Biochemist: The target is a bacterial RuvB C-terminal winged helix domain-containing protein: MLEIDKKGLDSMDRKIIQAITHKFGGGPVGLKTLAMVVSEEPDTIEEVYEPYLIREGLINRTPKGRIATTLLYEYLNETPPPSLQQKLGF

The starting binder is a nanobody, numbered sequentially along its chain: QVQLQESGGGLVQAGGSLRLSCAASGTVFRYAPMGWYRQAPGKERELVASIITPSYTNYADSVKGRFTISRDNAKNTVYLQMNSLKPEDTAVYYCAVLGPSLSGSGELELYWGQGTQVTVSS

Here is the predicted structure of the unmutated complex.
């Protein structure tokens, strides 16, 4: 179970990071797709929630969408997806 | 654009130790997975160690028990502590960071440092 209070994350913050990690394998995932999955407006995701998540180092924004960072997997206490291991060469 | 700066290589006697450092800078690759690779003359570059989180690291069989990878997230720096060095560890060691493609493909790819020579004499 996530400890949201340690970073000040609310329930929507949790939905966003869990969608990226659990539904999209750490990303990349586009804004419209992410917004649809968490049932929120794209502008709200991009303007209200993402700035804090990026500032705290939990996600990065790329041209192809949002990706989880190594810190996010530590925060969630989860094993990173096998696709990351494969890209590193294991 | 990402910049990787390796340091710590050199000449060392067999059985000795070296500590490699690699700082990633000039990028939004904060908290990105990182690894150390090496290439000996006439051989293909091989993965030596990788770190995704402090609790999720991997090592080539040939270095397990002798090498330790770690990172300082605040400095976006990865380290490779190399103990009990053998002549067969002689190689150019490269740092790499896994990050989004700058070509806009959306895939993750490795970004490489310039390499640092490690030479282990018997």

Structural biologist: All structures and outcomes here come from computation, not experiment.

Biochemist: Would Y31->D with G106->V be a step backward for this binder?

Structural biologist: Yes, predicted binding worsens. In CDR1, Y31 rests against target G57, T69 and L71, and its backbone hydrogen-bonds to T70; CDR3's G106 only grazes the target. Aspartate may suit that uncharged patch poorly, but the variant has no reliable pose to check.

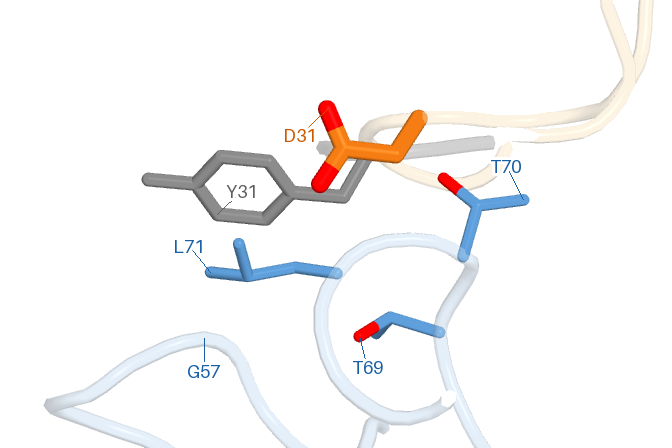
Y31->D near target G57, T69, T70 and L71, with the old side chain gray, the new one orange and target residues blue. Here and below, any dashes link polar atoms that lie close in one sampled model; some don't hold up in repeat predictions, and the text doesn't count them.

Biochemist: Does Y56->W with L108->D increase binding, decrease it or leave it unchanged?

Structural biologist: The prediction is a decrease. CDR2's Y56 lies against target T79, P80 and Q85, and CDR3's L108 against target K87. Aspartate might seem a good partner for that lysine, but the new pose is too uncertain to explain the loss.

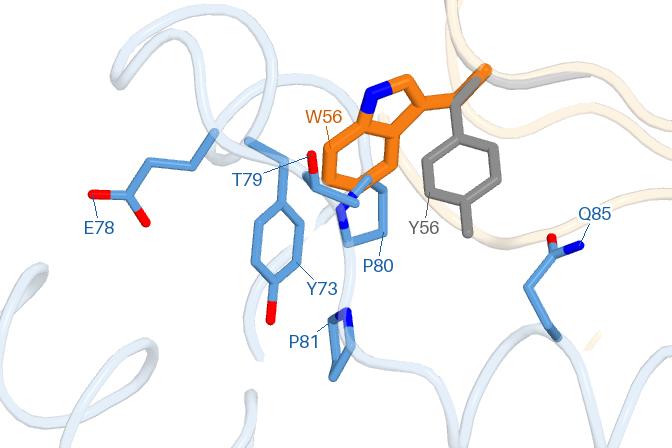
Y56->W overlaid on the earlier pose, near target T79, P80 and Q85.

Biochemist: Should I prioritize M34->F with G104->Y?

Structural biologist: No particular reason; predicted binding is about the same, so the starting design remains the current lead. CDR1 position 34 just brushes target L88 either way. CDR3 position 104 loses its backbone hydrogen bond to target K64, while contacts elsewhere come and go.

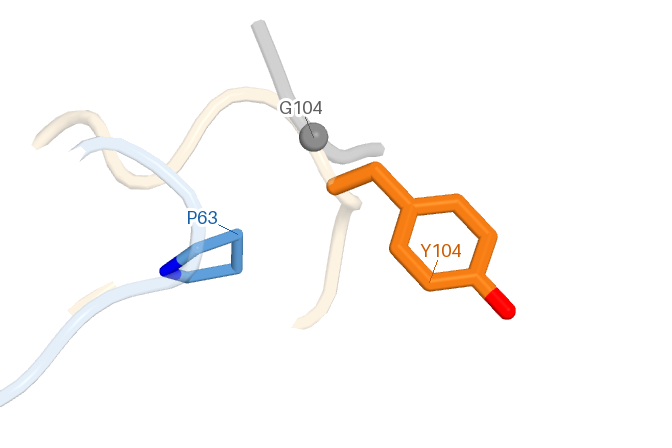
G104->Y near target P63.

Biochemist: Is binding preserved with I52->L and G99->Q?

Structural biologist: Preserved and improved in the model, making this the current lead. CDR2's I52 touches target T70, P80, L84, Q85 and L88; leucine keeps P80 and forms a backbone hydrogen bond to T70. Binder F29 also settles against target N60, T62 and I67. CDR3 position 99 has no steady contact before or after, though it could influence loop shape, so neither edit gets sole credit.

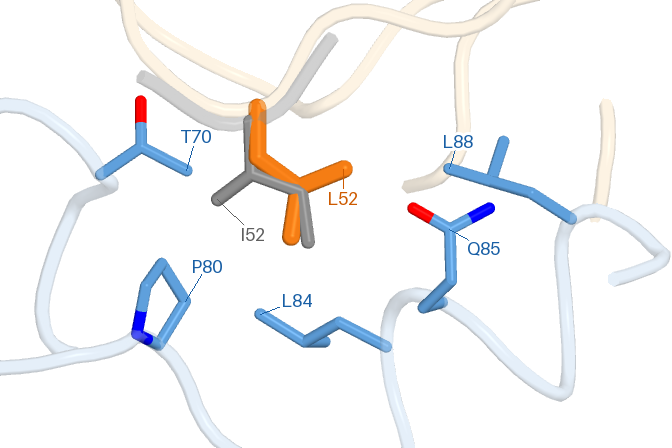
I52->L among target T70, P80, L84, Q85 and L88.

Biochemist: How do Y31->I and L110->V affect the thermodynamic favourability of binding?

Structural biologist: It is predicted to fall sharply, with no trustworthy pose. The edits replace the well-connected Y31 ring and a CDR3 leucine that skims target K87 and L88. Hydrophobicity alone may not suffice at 31.

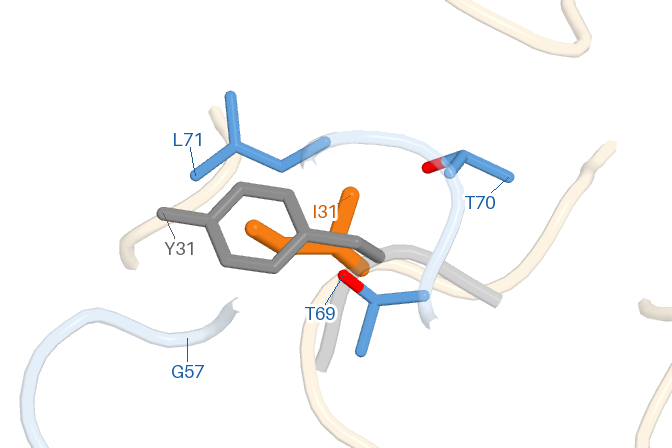
Y31->I near target G57, T69, T70 and L71.

Biochemist: Would Y59->I with L98->R set us back?

Structural biologist: Yes, modelled binding worsens, and the pose is uncertain. CDR2's Y59 hardly reaches target F90, but CDR3's L98 nestles against target L84, K87 and L88. Arginine would bring positive charge beside two leucines and a lysine, a plausible mismatch.

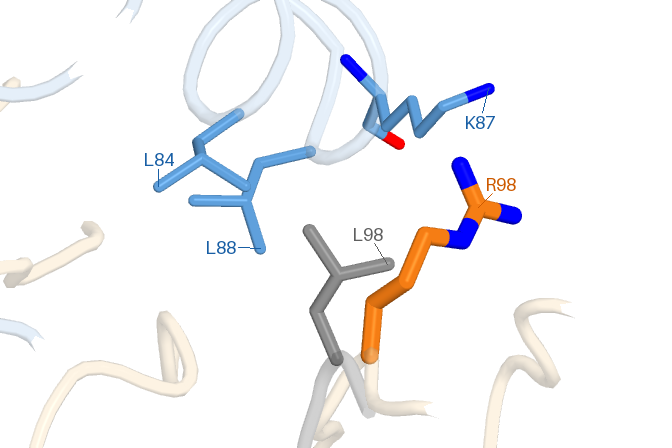
L98->R overlaid on the earlier pose, near target L84, K87 and L88.

Biochemist: How would you classify the effect of F29->L with Y56->K?

Structural biologist: Predicted binding increases, and this becomes the current lead. In CDR1, L29 keeps target N60 and I67 but releases T62. K56 gives up target T79 and P80 and is left grazing E74 and F90. The gain may arise elsewhere: binder P33 regains contact with target L88, and binder S50 hydrogen-bonds to that residue's backbone.

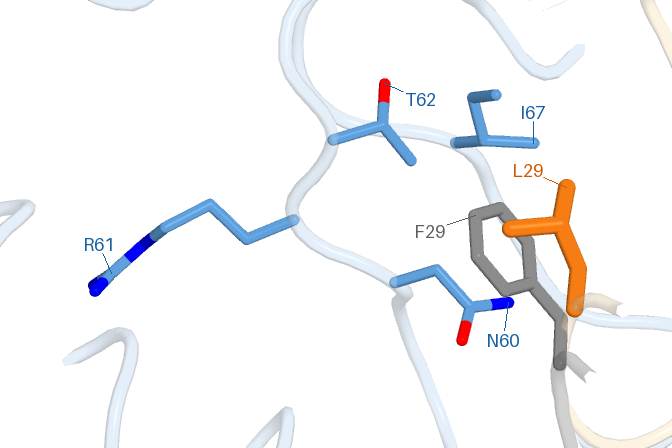
F29->L near target N60, T62 and I67.

Biochemist: Does L102->H with G106->S deserve priority?

Structural biologist: No, expected binding falls steeply. In CDR3, L102 leans on target T62, whereas the more polar histidine finds no steady partner. S106 fits closer to target P28, but binder S50 and N58 lose hydrogen bonds to the backbone of target L88 and G89, which may outweigh that.

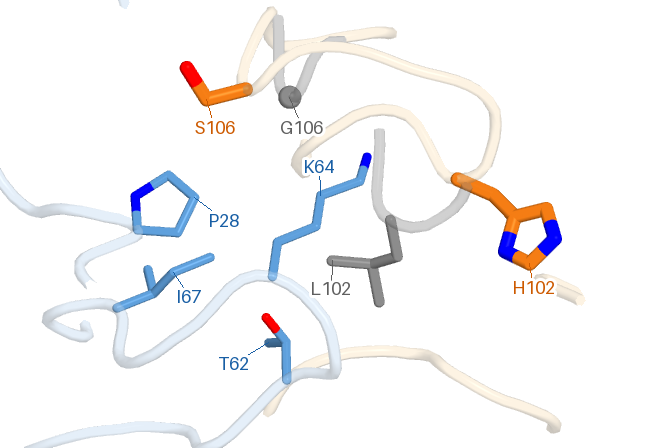
L102->H and G106->S near target P28, T62, K64 and I67.

Biochemist: Does binding survive L52->W with S103->G?

Structural biologist: It is greatly reduced in the prediction, and no dependable pose emerges. In the current lead, L52 sits among target P80, L84, Q85 and F90, where tryptophan may be too bulky. CDR3's S103 only brushes target K64, but glycine could loosen the loop.

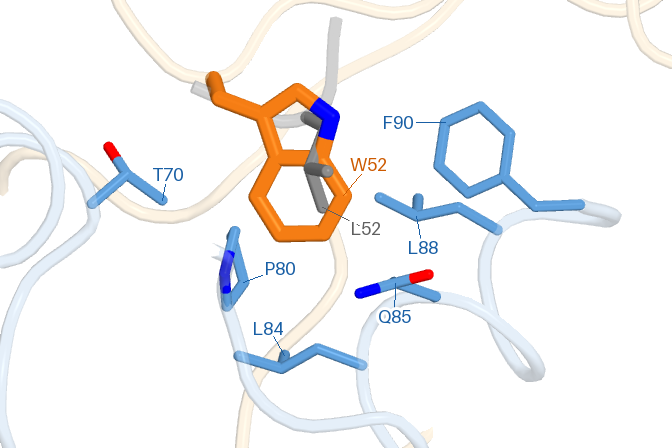
L52->W among target P80, L84, Q85 and F90.

Biochemist: What happens to the favourability of binding with Y31->A and L108->P?

Structural biologist: It goes down in the model. A31 still touches target G57 and T69 but loses L71 and the hydrogen bond to T70. P108 keeps target S83 and loses L84. Both smaller side chains give up a leucine contact, so less hydrophobic surface is probably buried.

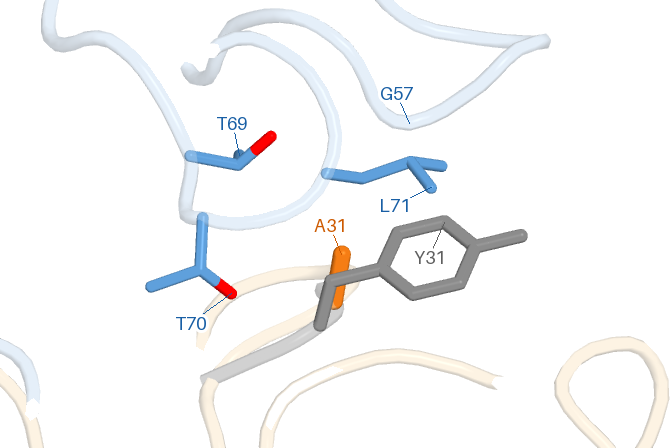
Y31->A near target G57, T69, T70 and L71.

Biochemist: Would L52->R with T53->S be a step backward?

Structural biologist: Yes, a large predicted one, without a credible pose. Arginine puts a charge in L52's mostly nonpolar niche. CDR2's T53 hydrogen-bonds to target E74 and touches T70 and P80; serine keeps the hydroxyl but lacks the methyl that may support that fit.

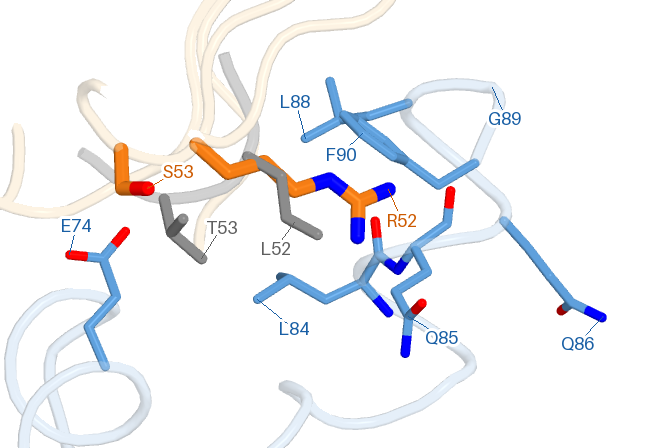
L52->R and T53->S overlaid on the earlier pose, near target E74, L84, Q85 and F90.

Biochemist: Is binding higher, lower or unchanged with Y31->Q and S103->G?

Structural biologist: Much lower, by prediction. Yet Q31 keeps the tyrosine's partners and backbone hydrogen bond. G103 drifts from target K64 and binder T53 leaves target P80, too little to explain the drop. Both variants containing S103->G fare very poorly, so that edit is also suspect.

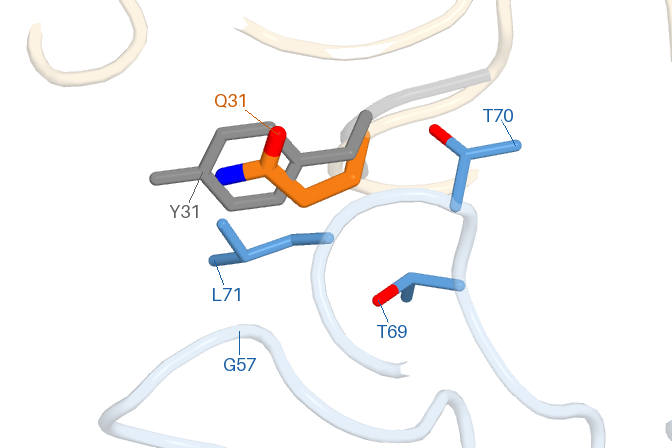
Y31->Q near target G57, T69, T70 and L71.

Biochemist: Should I prioritize L29->V with G104->F?

Structural biologist: No, computed binding falls heavily. The shorter V29 holds target N60 but no longer reaches I67, while F104 retains the backbone hydrogen bond to target K64. Binder L102 also loses target T62, and binder P54 loses target L71, suggesting a looser fit across several loops.

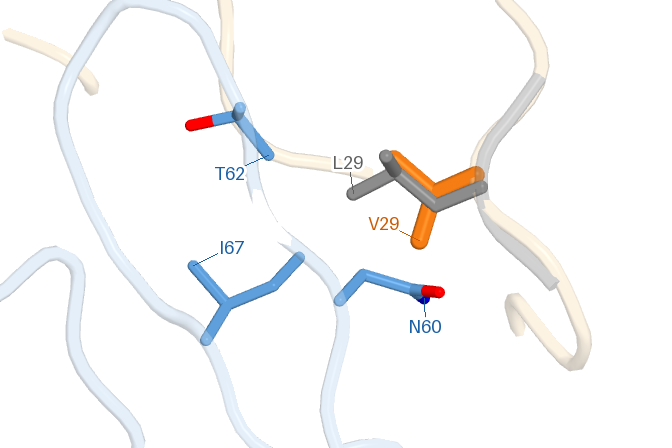
L29->V near target N60, T62 and I67.

Biochemist: Is binding preserved with R30->S and L102->F?

Structural biologist: Essentially, in the model, so the current lead stays. In CDR1, serine loses arginine's hydrogen bonds to the backbone of target I54 and R55 but keeps its own backbone bond to N60. F102 holds target T62 and adds P63. The effects may cancel, or both may be small.

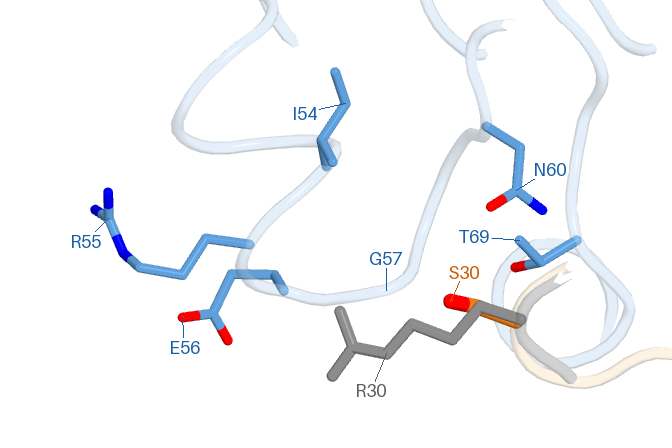
R30->S near target I54, R55 and N60.

Biochemist: How do S50->I and G104->W affect the favourability of binding?

Structural biologist: It drops steeply in the prediction. CDR2's S50 touches target L88 and hydrogen-bonds to its backbone; isoleucine has no hydroxyl and meets target F90 instead. W104 loses the bond to target K64, and binder Y31 its bond to target T70. These lost hydrogen bonds probably contribute.

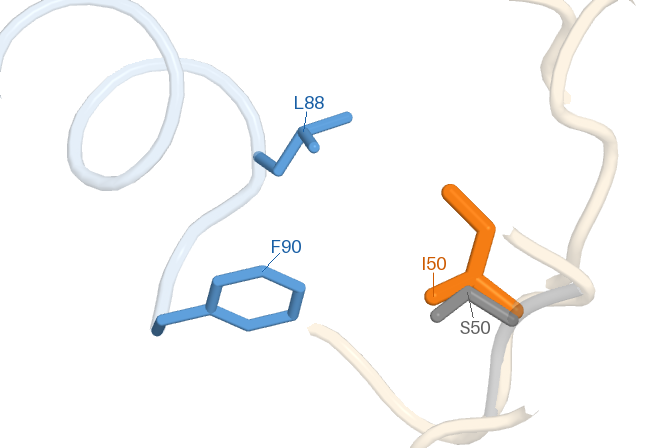
S50->I near target L88 and F90, with the old binder overlaid on the new pose.

Biochemist: Would Y31->L with I51->F be a setback?

Structural biologist: Yes, predicted binding is far worse. L31 retains only target L71, losing G57, T69 and the hydrogen bond to T70. CDR2 position 51 just skims target L88 either way, but a larger residue could disturb its neighbour S50, which loses its hold on that leucine.

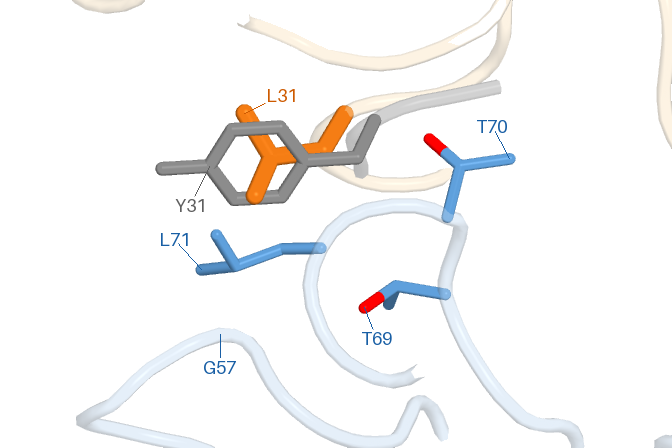
Y31->L near target G57, T69, T70 and L71.

Biochemist: How would you classify S50->T with Y59->M?

Structural biologist: Predicted binding increases, giving a new current lead. T50 still touches target L88, adds F90, and switches its hydrogen bond from the L88 backbone to Q85. Threonine offers both hydroxyl and methyl, which plausibly suits this mixed surface. Binder N58 also bonds to target Q85, and binder L47 regains target F90. M59 makes slight contact with F90 where tyrosine had nothing steady, so it may contribute.

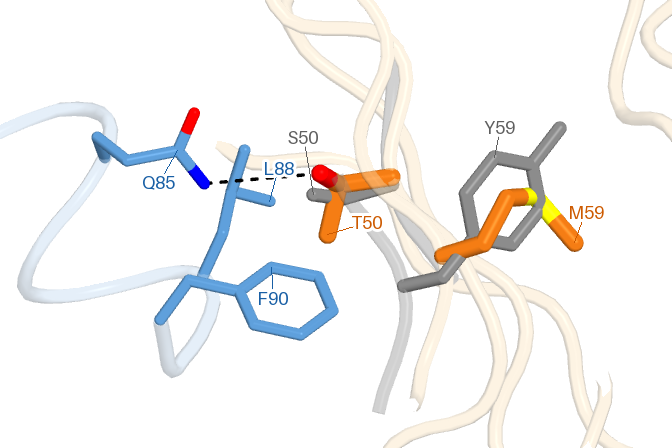
S50->T and Y59->M near target Q85, L88 and F90.

Biochemist: Which design is best overall?

Structural biologist: That one, carrying F29->L, S50->T, I52->L, Y56->K, Y59->M and G99->Q. It is predicted to bind far better than the start, with a confidently modelled interface.

Its sequence is: QVQLQESGGGLVQAGGSLRLSCAASGTVLRYAPMGWYRQAPGKERELVATILTPSKTNMADSVKGRFTISRDNAKNTVYLQMNSLKPEDTAVYYCAVLQPSLSGSGELELYWGQGTQVTVSS

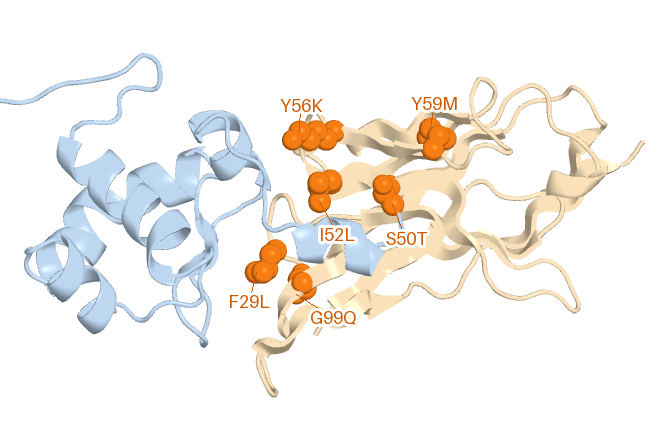
The final complex, with the target pale blue, the binder pale orange and side chains that differ from the start as orange spheres.

Biochemist: What does this target want from a binder?

Structural biologist: The edits come in pairs, so single-position preferences are inferences. The predictions favor tyrosine at binder 31, against target G57, T69 and L71, and leucine at 29, beside target N60. Around target P80, L84, K87 and L88, they favor medium hydrophobic side chains, with leucines at binder 52, 98 and 108. Binder 102 suits leucine or phenylalanine against target T62.

Polar anchors complete the interface: binder T50 and N58 bond to target Q85, and binder T53 and S55 to target E74. In the framework, Y37 bonds to the backbone of target L88, and L47 covers target G89 and F90.

The predictions argue against replacing binder Y31, putting tryptophan or arginine at 52, adding charge at 98 or 108, shortening 29 to valine, removing the hydroxyl at 50, or introducing glycine at 103.